Nanobody Mutations Against a Pseudomonas Tail Tube Protein

The target is the tail tube protein from Pseudomonas.

Target sequence, numbered from 1 along the chain shown: MQTTTKEEAFSRAMRVTLGVKANGGSVAVQIKMGDAWVTTDTFWNDGAYQLNIPLATVRFVPAGGAAFEVFA

Starting nanobody, numbered the same way: QVQLQESGGGLVQAGGSLRLSCAGSGRTSEIHAVAWFRQAPGKEREFVSSIRWSTGSTVYRDSVKGRFTIARDNAANAVYLQMNSLKPEDTAVYYCAANLLYEEEDYWGQGTQVTVSS

Predicted complex (target, then binder):
Amino acid sequence: MQTTTKEEAFSRAMRVTLGVKANGGSVAVQIKMGDAWVTTDTFWNDGAYQLNIPLATVRFVPAGGAAFEVFA
Amino acid sequence: QVQLQESGGGLVQAGGSLRLSCAGSGRTSEIHAVAWFRQAPGKEREFVSSIRWSTGSTVYRDSVKGRFTIARDNAANAVYLQMNSLKPEDTAVYYCAANLLYEEEDYWGQGTQVTVSS
Repeated sequence: MQTTTKEEAFSRAMRVTLGVKANGGSVAVQIKMGDAWVTTDTFWNDGAYQLNIPLATVRFVPAGGAAFEVFA
Repeated sequence: QVQLQESGGGLVQAGGSLRLSCAGSGRTSEIHAVAWFRQAPGKEREFVSSIRWSTGSTVYRDSVKGRFTIARDNAANAVYLQMNSLKPEDTAVYYCAANLLYEEEDYWGQGTQVTVSS
């Protein structure tokens, strides 16, 4: 599982599974809009979450000891 | 920058109720979501409940569903956790945390003690 921010440039819209181990923290999903990153989702609890990812640059942001993995 | 302050904790008998408040100041207009966590002595911090700011959508830890209710104040800068049917296992320090739209890190309050006696 990953414990640092991971940026991904998606070449098409697709559905992914985000696995979260929150460890008392959070994992945020952000999309790049112009020069800014905007939060679209925050996961505070353990789980596997289905996400619809747009054709965009996205990053996954763990905080507070959280970890994640992305499955396509 | 957001500052969060919890209040409303205290000592209550099992079966009783408490209402916690999380008051925010600073850049509260940028809040994406607020969550309550709790930590009992010798245990890891655990998720309790969350509310998404834009939609009001709520999530609850299974062990508190039906007993706890998270809600946002219509006047905006506060989140409440209504805790009913309290059990000794709910004893913990309760923290609120905020995730912001344009930032990577979460902001945390200082905590409020909840003690449920049998």

Every structure and every binding outcome described here was predicted by computer; none was measured in a laboratory.

Trial 1. Problem: Glu104 sits in CDR3, the third binding loop of the nanobody. What happens to predicted binding when this long, negatively charged side chain becomes a short, neutral one, Glu104→Thr? Solution: The model sees practically no difference, so the starting design remains the running best. Glu104 hydrogen-bonds to target Thr5, packs against Arg59 and Val61, and forms a salt bridge with Arg59. Thr104 keeps only the packing on Val61. The contacts alone don't explain why losing a salt bridge costs so little; perhaps the remaining touch on Val61 does much of the useful work.

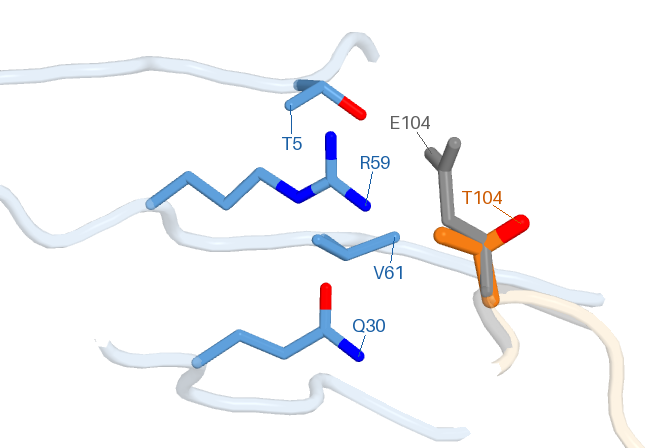
Glu104→Thr, with the old side chain in gray, the new one in orange and target residues Thr5, Gln30, Arg59 and Val61 in blue. In every panel, a dashed line is a polar contact in that particular model; a bond that most other predictions lack is treated as absent in the text.

Trial 2. Problem: Next door in CDR3 is Glu105. Does it matter if the acid stays but its side chain loses one carbon, Glu105→Asp? Solution: The mutant is more likely to bind, by the model, and becomes the running best. Glu105 has no lasting contact with the target, and Asp105 only grazes Ala63. Elsewhere, the binder's His32 gains packing on target Thr40. These changes are too small to account for the gain with any certainty.

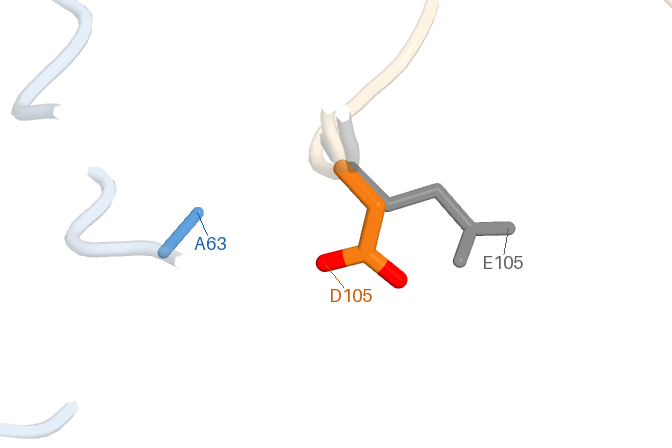
Glu105→Asp beside target residue Ala63.

Trial 3. Problem: Ala33 lies in CDR1, the first binding loop. What does adding a single hydroxyl do here, in Ala33→Ser? Solution: This mutation is predicted to boost binding, and it is carried forward. Ala33 packs against the target's Trp44, while Ser33 hydrogen-bonds to that same residue. A likely reason is that serine adds polarity at almost no cost in size, so the contact gains a hydrogen bond without crowding the tryptophan.

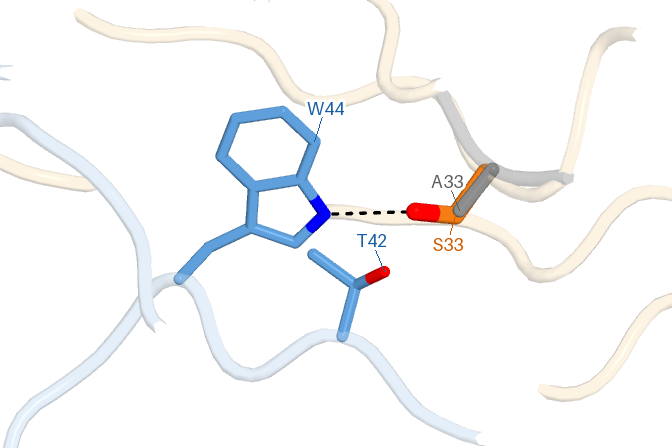
Ala33→Ser, with target residues Thr42 and Trp44.

Trial 4. Problem: Asp106 is near the end of CDR3. Can a large aromatic ring take the place of this small acid, Asp106→Tyr? Solution: The mutant scores far below the running best, which stays unchanged. Asp106 hydrogen-bonds to target Ser26 and packs on Trp44. Tyr106 has neither contact and rests on Ala63 instead. The probable trouble is size: a bulky ring doesn't fit where a compact polar group did.

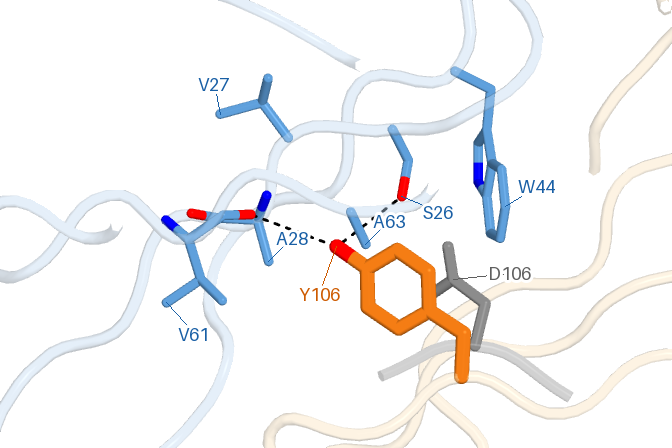
Asp106→Tyr among target residues Ser26, Val27, Ala28, Trp44, Val61 and Ala63.

Trial 5. Problem: Position 33 in CDR1 now holds serine. How would a larger, purely greasy side chain do there, Ser33→Leu? Solution: Predicted binding falls sharply, and Ser33 stays. Serine's hydrogen bond to target Trp44 is something leucine's side chain cannot make. The model also fails to settle on a trustworthy pose for the mutant, so its new contacts can't be read. Leucine's extra bulk, together with its lack of polarity, is the likely cause.

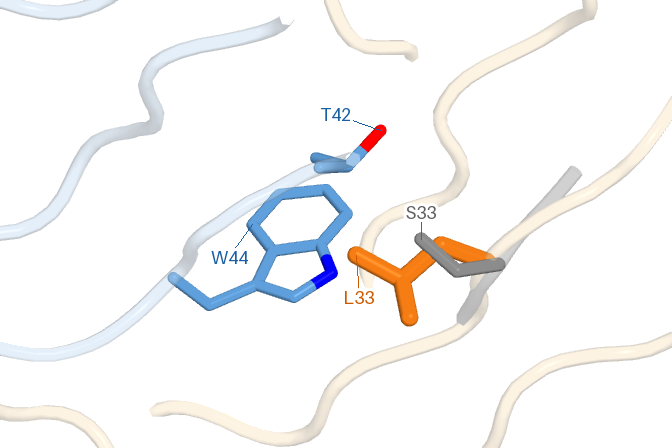
Ser33→Leu, the variant laid onto the earlier design's pose, with target residues Thr42 and Trp44.

Trial 6. Problem: Ala98 is a small residue in the middle of CDR3. Does a hydroxyl help at this position, Ala98→Ser? Solution: The two designs come out about level, and the running best is kept as it was. Both alanine and serine make only marginal contact with the target's Trp44. With so little touching on either side of the swap, a flat result is what one would expect.

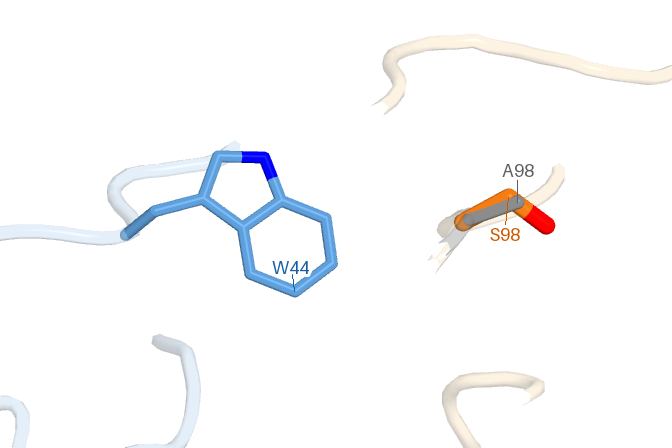
Ala98→Ser near target residue Trp44.

Trial 7. Problem: His32, in CDR1, has a ring that is both aromatic and polar. Is the aromatic part enough, as His32→Phe would test? Solution: No: the mutant is much less likely to bind, by the model, and histidine stays. His32 packs on target residues Thr39, Thr40 and Asp41, whereas Phe32 packs on Asp41 and Thr42. The binder's Arg45 also loses its packing on Gly24. These target neighbors are polar or charged, which may suit histidine better than a wholly greasy ring.

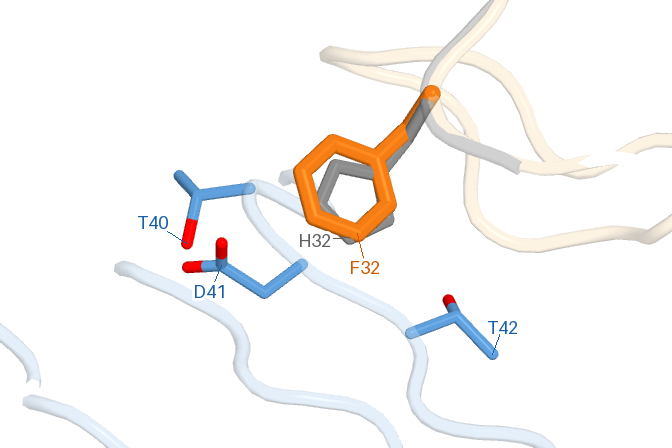
His32→Phe, the old binder laid onto the new pose, with target residues Thr40, Asp41 and Thr42.

Trial 8. Problem: Asn99 is a CDR3 residue with a polar amide side chain. Will a shorter polar residue serve as well, Asn99→Thr? Solution: The mutation is predicted to diminish binding severely, so it is dropped. Asn99 hydrogen-bonds to target Thr42 and packs on both Thr42 and Trp44. The mutant has no pose reliable enough to show what replaces those contacts. Threonine is still polar, so its shorter reach is a plausible reason.

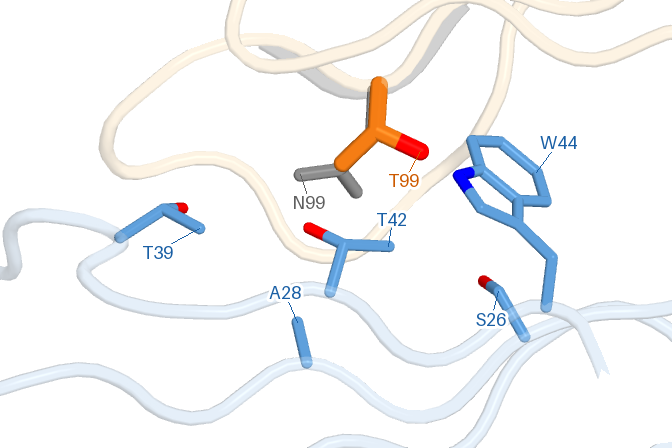
Asn99→Thr, the variant laid onto the earlier design's pose, with target residues Ser26, Ala28, Thr39, Thr42 and Trp44.

Trial 9. Problem: Back at position 106, what if the negative charge is kept and the side chain grows by one carbon, Asp106→Glu? Solution: The mutant scores far below the running best, and Asp106 remains. Yet the contacts look fuller on paper. Glu106 keeps the hydrogen bond to target Ser26 and the packing on Trp44, then adds a hydrogen bond to Ser26's backbone and packing on Ala63. The one recorded loss is Arg45's packing on Gly24. Contacts don't explain the size of the drop, though the added length may strain the fit.

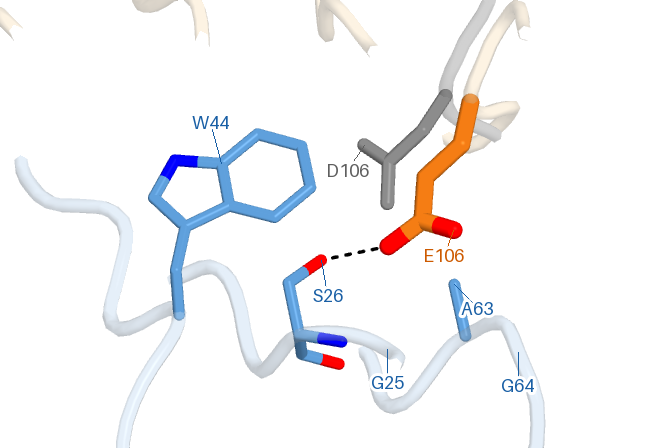
Asp106→Glu with target residues Gly25, Ser26, Trp44, Ala63 and Gly64.

Trial 10. Problem: Ala97 opens the stretch of CDR3 tested so far. Can it take a modest increase in greasy bulk, Ala97→Val? Solution: It is less likely to bind, by the model, and alanine is retained. Both side chains pack on the target's Trp44, so the list of contacts is no different. The likely drawback is valine's larger size in a tight spot.

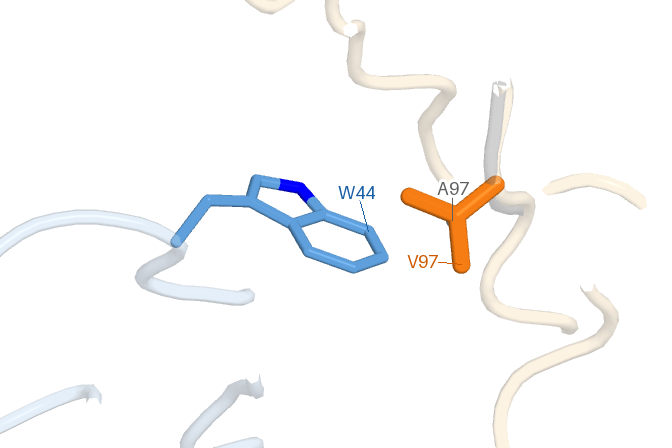
Ala97→Val against target residue Trp44.

Trial 11. Problem: Ala35 lies at the end of CDR1. Could a big aromatic ring do more here than a methyl group, Ala35→Phe? Solution: Predicted binding drops steeply, and the running best is unchanged. Ala35 packs on target Trp44. With phenylalanine the model gives no dependable pose, so its contacts stay unknown. Two aromatic rings can stack well given room, but here the ring is probably just too large.

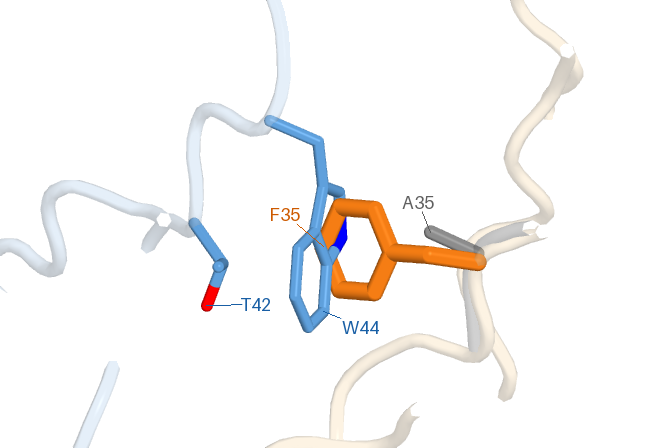
Ala35→Phe, the variant laid onto the earlier design's pose, with target residues Thr42 and Trp44.

Trial 12. Problem: Asp106 carries a negative charge. Is that charge needed, or will a neutral side chain of nearly the same size do, Asp106→Asn? Solution: The model rates the pair about equal, so Asp106 stays in the running best. Either residue hydrogen-bonds to target Ser26 and packs on Trp44. It seems that a compact polar group matters here more than the charge.

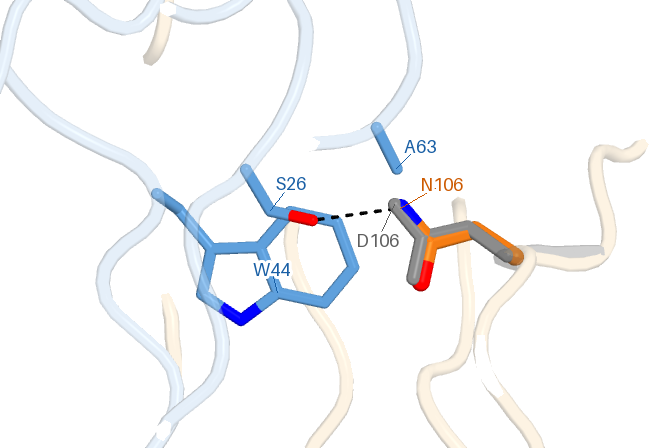
Asp106→Asn with target residues Ser26, Trp44 and Ala63.

Trial 13. Problem: What does position 97 make of a large ring with a hydroxyl, Ala97→Tyr? Solution: The mutation is predicted to weaken binding drastically, and Ala97 is kept. Alanine's packing on target Trp44 has no readable replacement, because the mutant's pose is not reliable. Bulk is again the simplest explanation, as tyrosine is far larger than alanine.

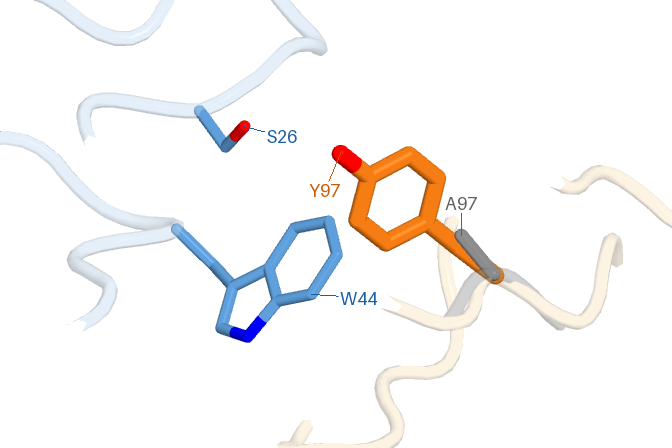
Ala97→Tyr, the variant laid onto the earlier design's pose, with target residues Ser26 and Trp44.

Trial 14. Problem: Glu103 is another CDR3 acid. What follows from replacing it with a ring that is mostly neutral, Glu103→His? Solution: The mutant falls far below the running best, which carries on with Glu103. The original residue hydrogen-bonds to target Gln30 through its own backbone, not its side chain. His103 has no stable contact, and Arg45 again loses its packing on Gly24. The side chain may therefore matter indirectly, by helping the loop hold its shape.

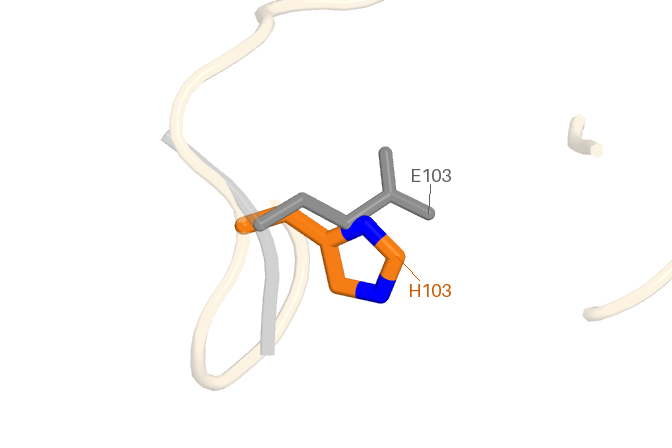
Glu103→His, the old binder laid onto the new pose; no target residue is close enough to be drawn.

Trial 15. Problem: Tryptophan is the largest side chain of all. How does it fare in CDR1 as Ala35→Trp? Solution: It is far less likely to bind, by the model, so alanine holds its place. Ala35's packing on target Trp44 is the known contact, and the mutant offers no trustworthy pose to set beside it. As with phenylalanine, the side chain is probably too big for the space.

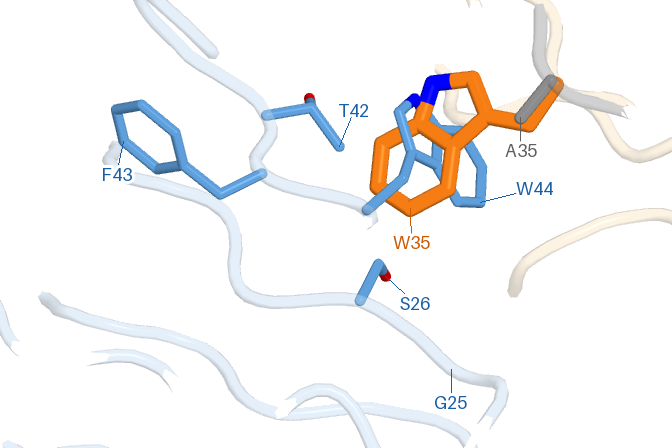
Ala35→Trp, the variant laid onto the earlier design's pose, with target residues Gly25, Ser26, Thr42, Phe43 and Trp44.

Trial 16. Problem: Proline is compact but stiffens the backbone. Can CDR1 accept it in Ser33→Pro? Solution: Binding is predicted to suffer badly, and Ser33 is kept. Proline's side chain can't make serine's hydrogen bond to target Trp44, and the model finds no convincing pose. The rigid backbone may also keep the loop from taking the shape it needs.

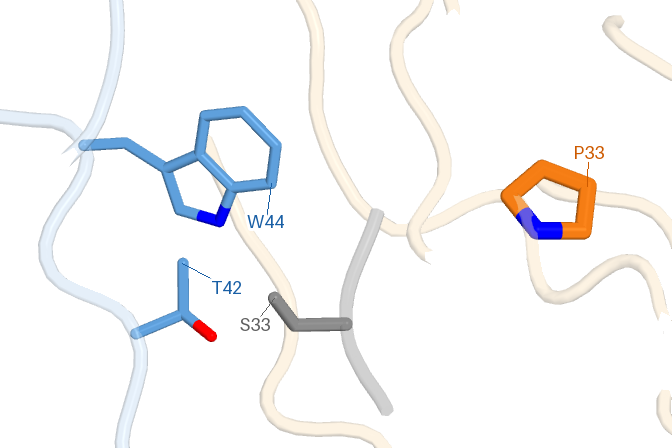
Ser33→Pro, the variant laid onto the earlier design's pose, with target residues Thr42 and Trp44.

Trial 17. Problem: Returning to position 104, does a shorter acid do the job of the longer one, Glu104→Asp? Solution: The mutant scores below the running best, so Glu104 stays. Glutamate packs on target Arg59 and Val61 and forms a salt bridge with Arg59. Aspartate keeps the salt bridge but loses the packing. Since threonine, which still touched Val61, came out level earlier, that contact may matter more than the charge pair.

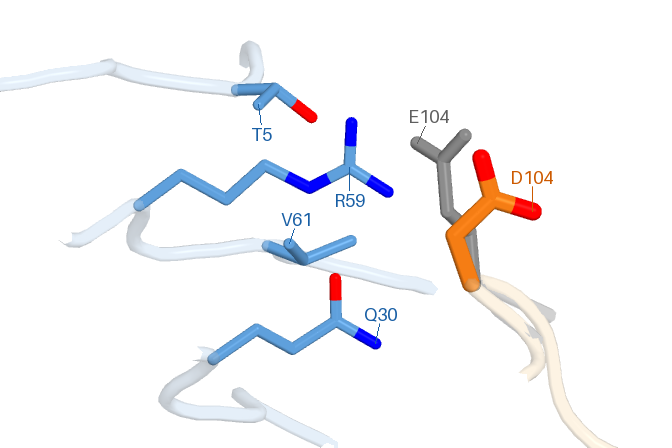
Glu104→Asp with target residues Thr5, Gln30, Arg59 and Val61.

Trial 18. Problem: At position 99, what does a much longer, positively charged side chain do, Asn99→Arg? Solution: It is predicted to boost binding and becomes the running best. Asn99's hydrogen bond to target Thr42 gives way to one with Ser26. Packing on Thr42 and Trp44 continues, and now extends to Ala28 and Thr39. Arginine's length probably lets it cover more of the surface, in keeping with the poor result for the shorter threonine.

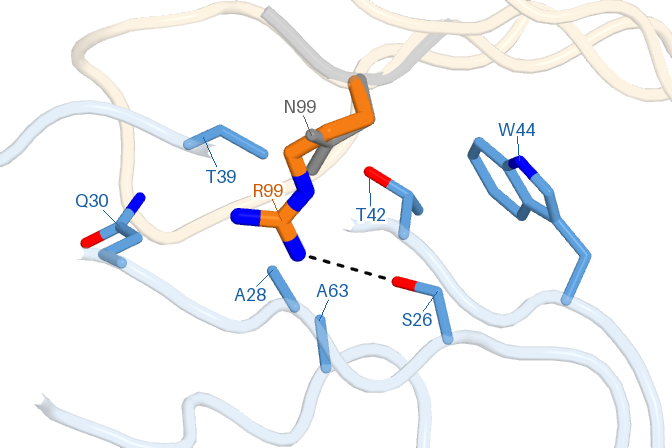
Asn99→Arg with target residues Ser26, Ala28, Gln30, Thr39, Thr42, Trp44 and Ala63.

The best design overall carries Ala33→Ser, Asn99→Arg and Glu105→Asp, and is predicted to bind far better than the starting one.

Final nanobody: QVQLQESGGGLVQAGGSLRLSCAGSGRTSEIHSVAWFRQAPGKEREFVSSIRWSTGSTVYRDSVKGRFTIARDNAANAVYLQMNSLKPEDTAVYYCAARLLYEEDDYWGQGTQVTVSS

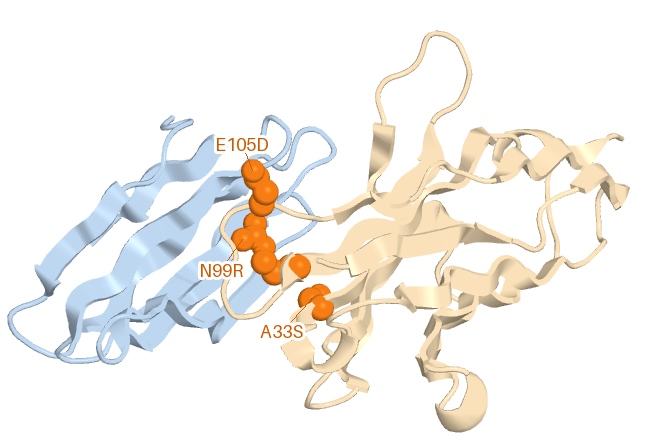
The whole final complex, with the target in pale blue, the binder in pale orange and the side chains that differ from the start as orange spheres.

What does this target want from a binder? The predictions favor a close fit around its Trp44. Small residues suit the binder positions facing it: alanine at 35 and 97, where every larger side chain tried does worse, and serine at 33, where a small hydroxyl beats alanine, leucine and proline. Position 99 favors reach, with arginine above asparagine and threonine well below both.

Position 106 calls for a compact polar side chain that can hydrogen-bond to Ser26. Aspartate and asparagine are about equal, while glutamate and tyrosine are much worse. At 104, glutamate and threonine both seem acceptable, though threonine was tried only in the starting design; aspartate is weaker. Histidine at 32 and glutamate at 103 look worth keeping, on the evidence of one substitution each. Aspartate is favored at 105 for reasons the contacts leave unclear, and position 98 hardly distinguishes alanine from serine.

Other modelled contacts, such as Arg52's salt bridge with target Asp41 and the packing of Phe37 and Phe47 on Trp44, were never tested by mutation, so their importance is open. The main thing to avoid is bulk pushed toward Trp44 at 33, 35 or 97. A longer list of contacts is not a sure guide either, as glutamate at 106 shows.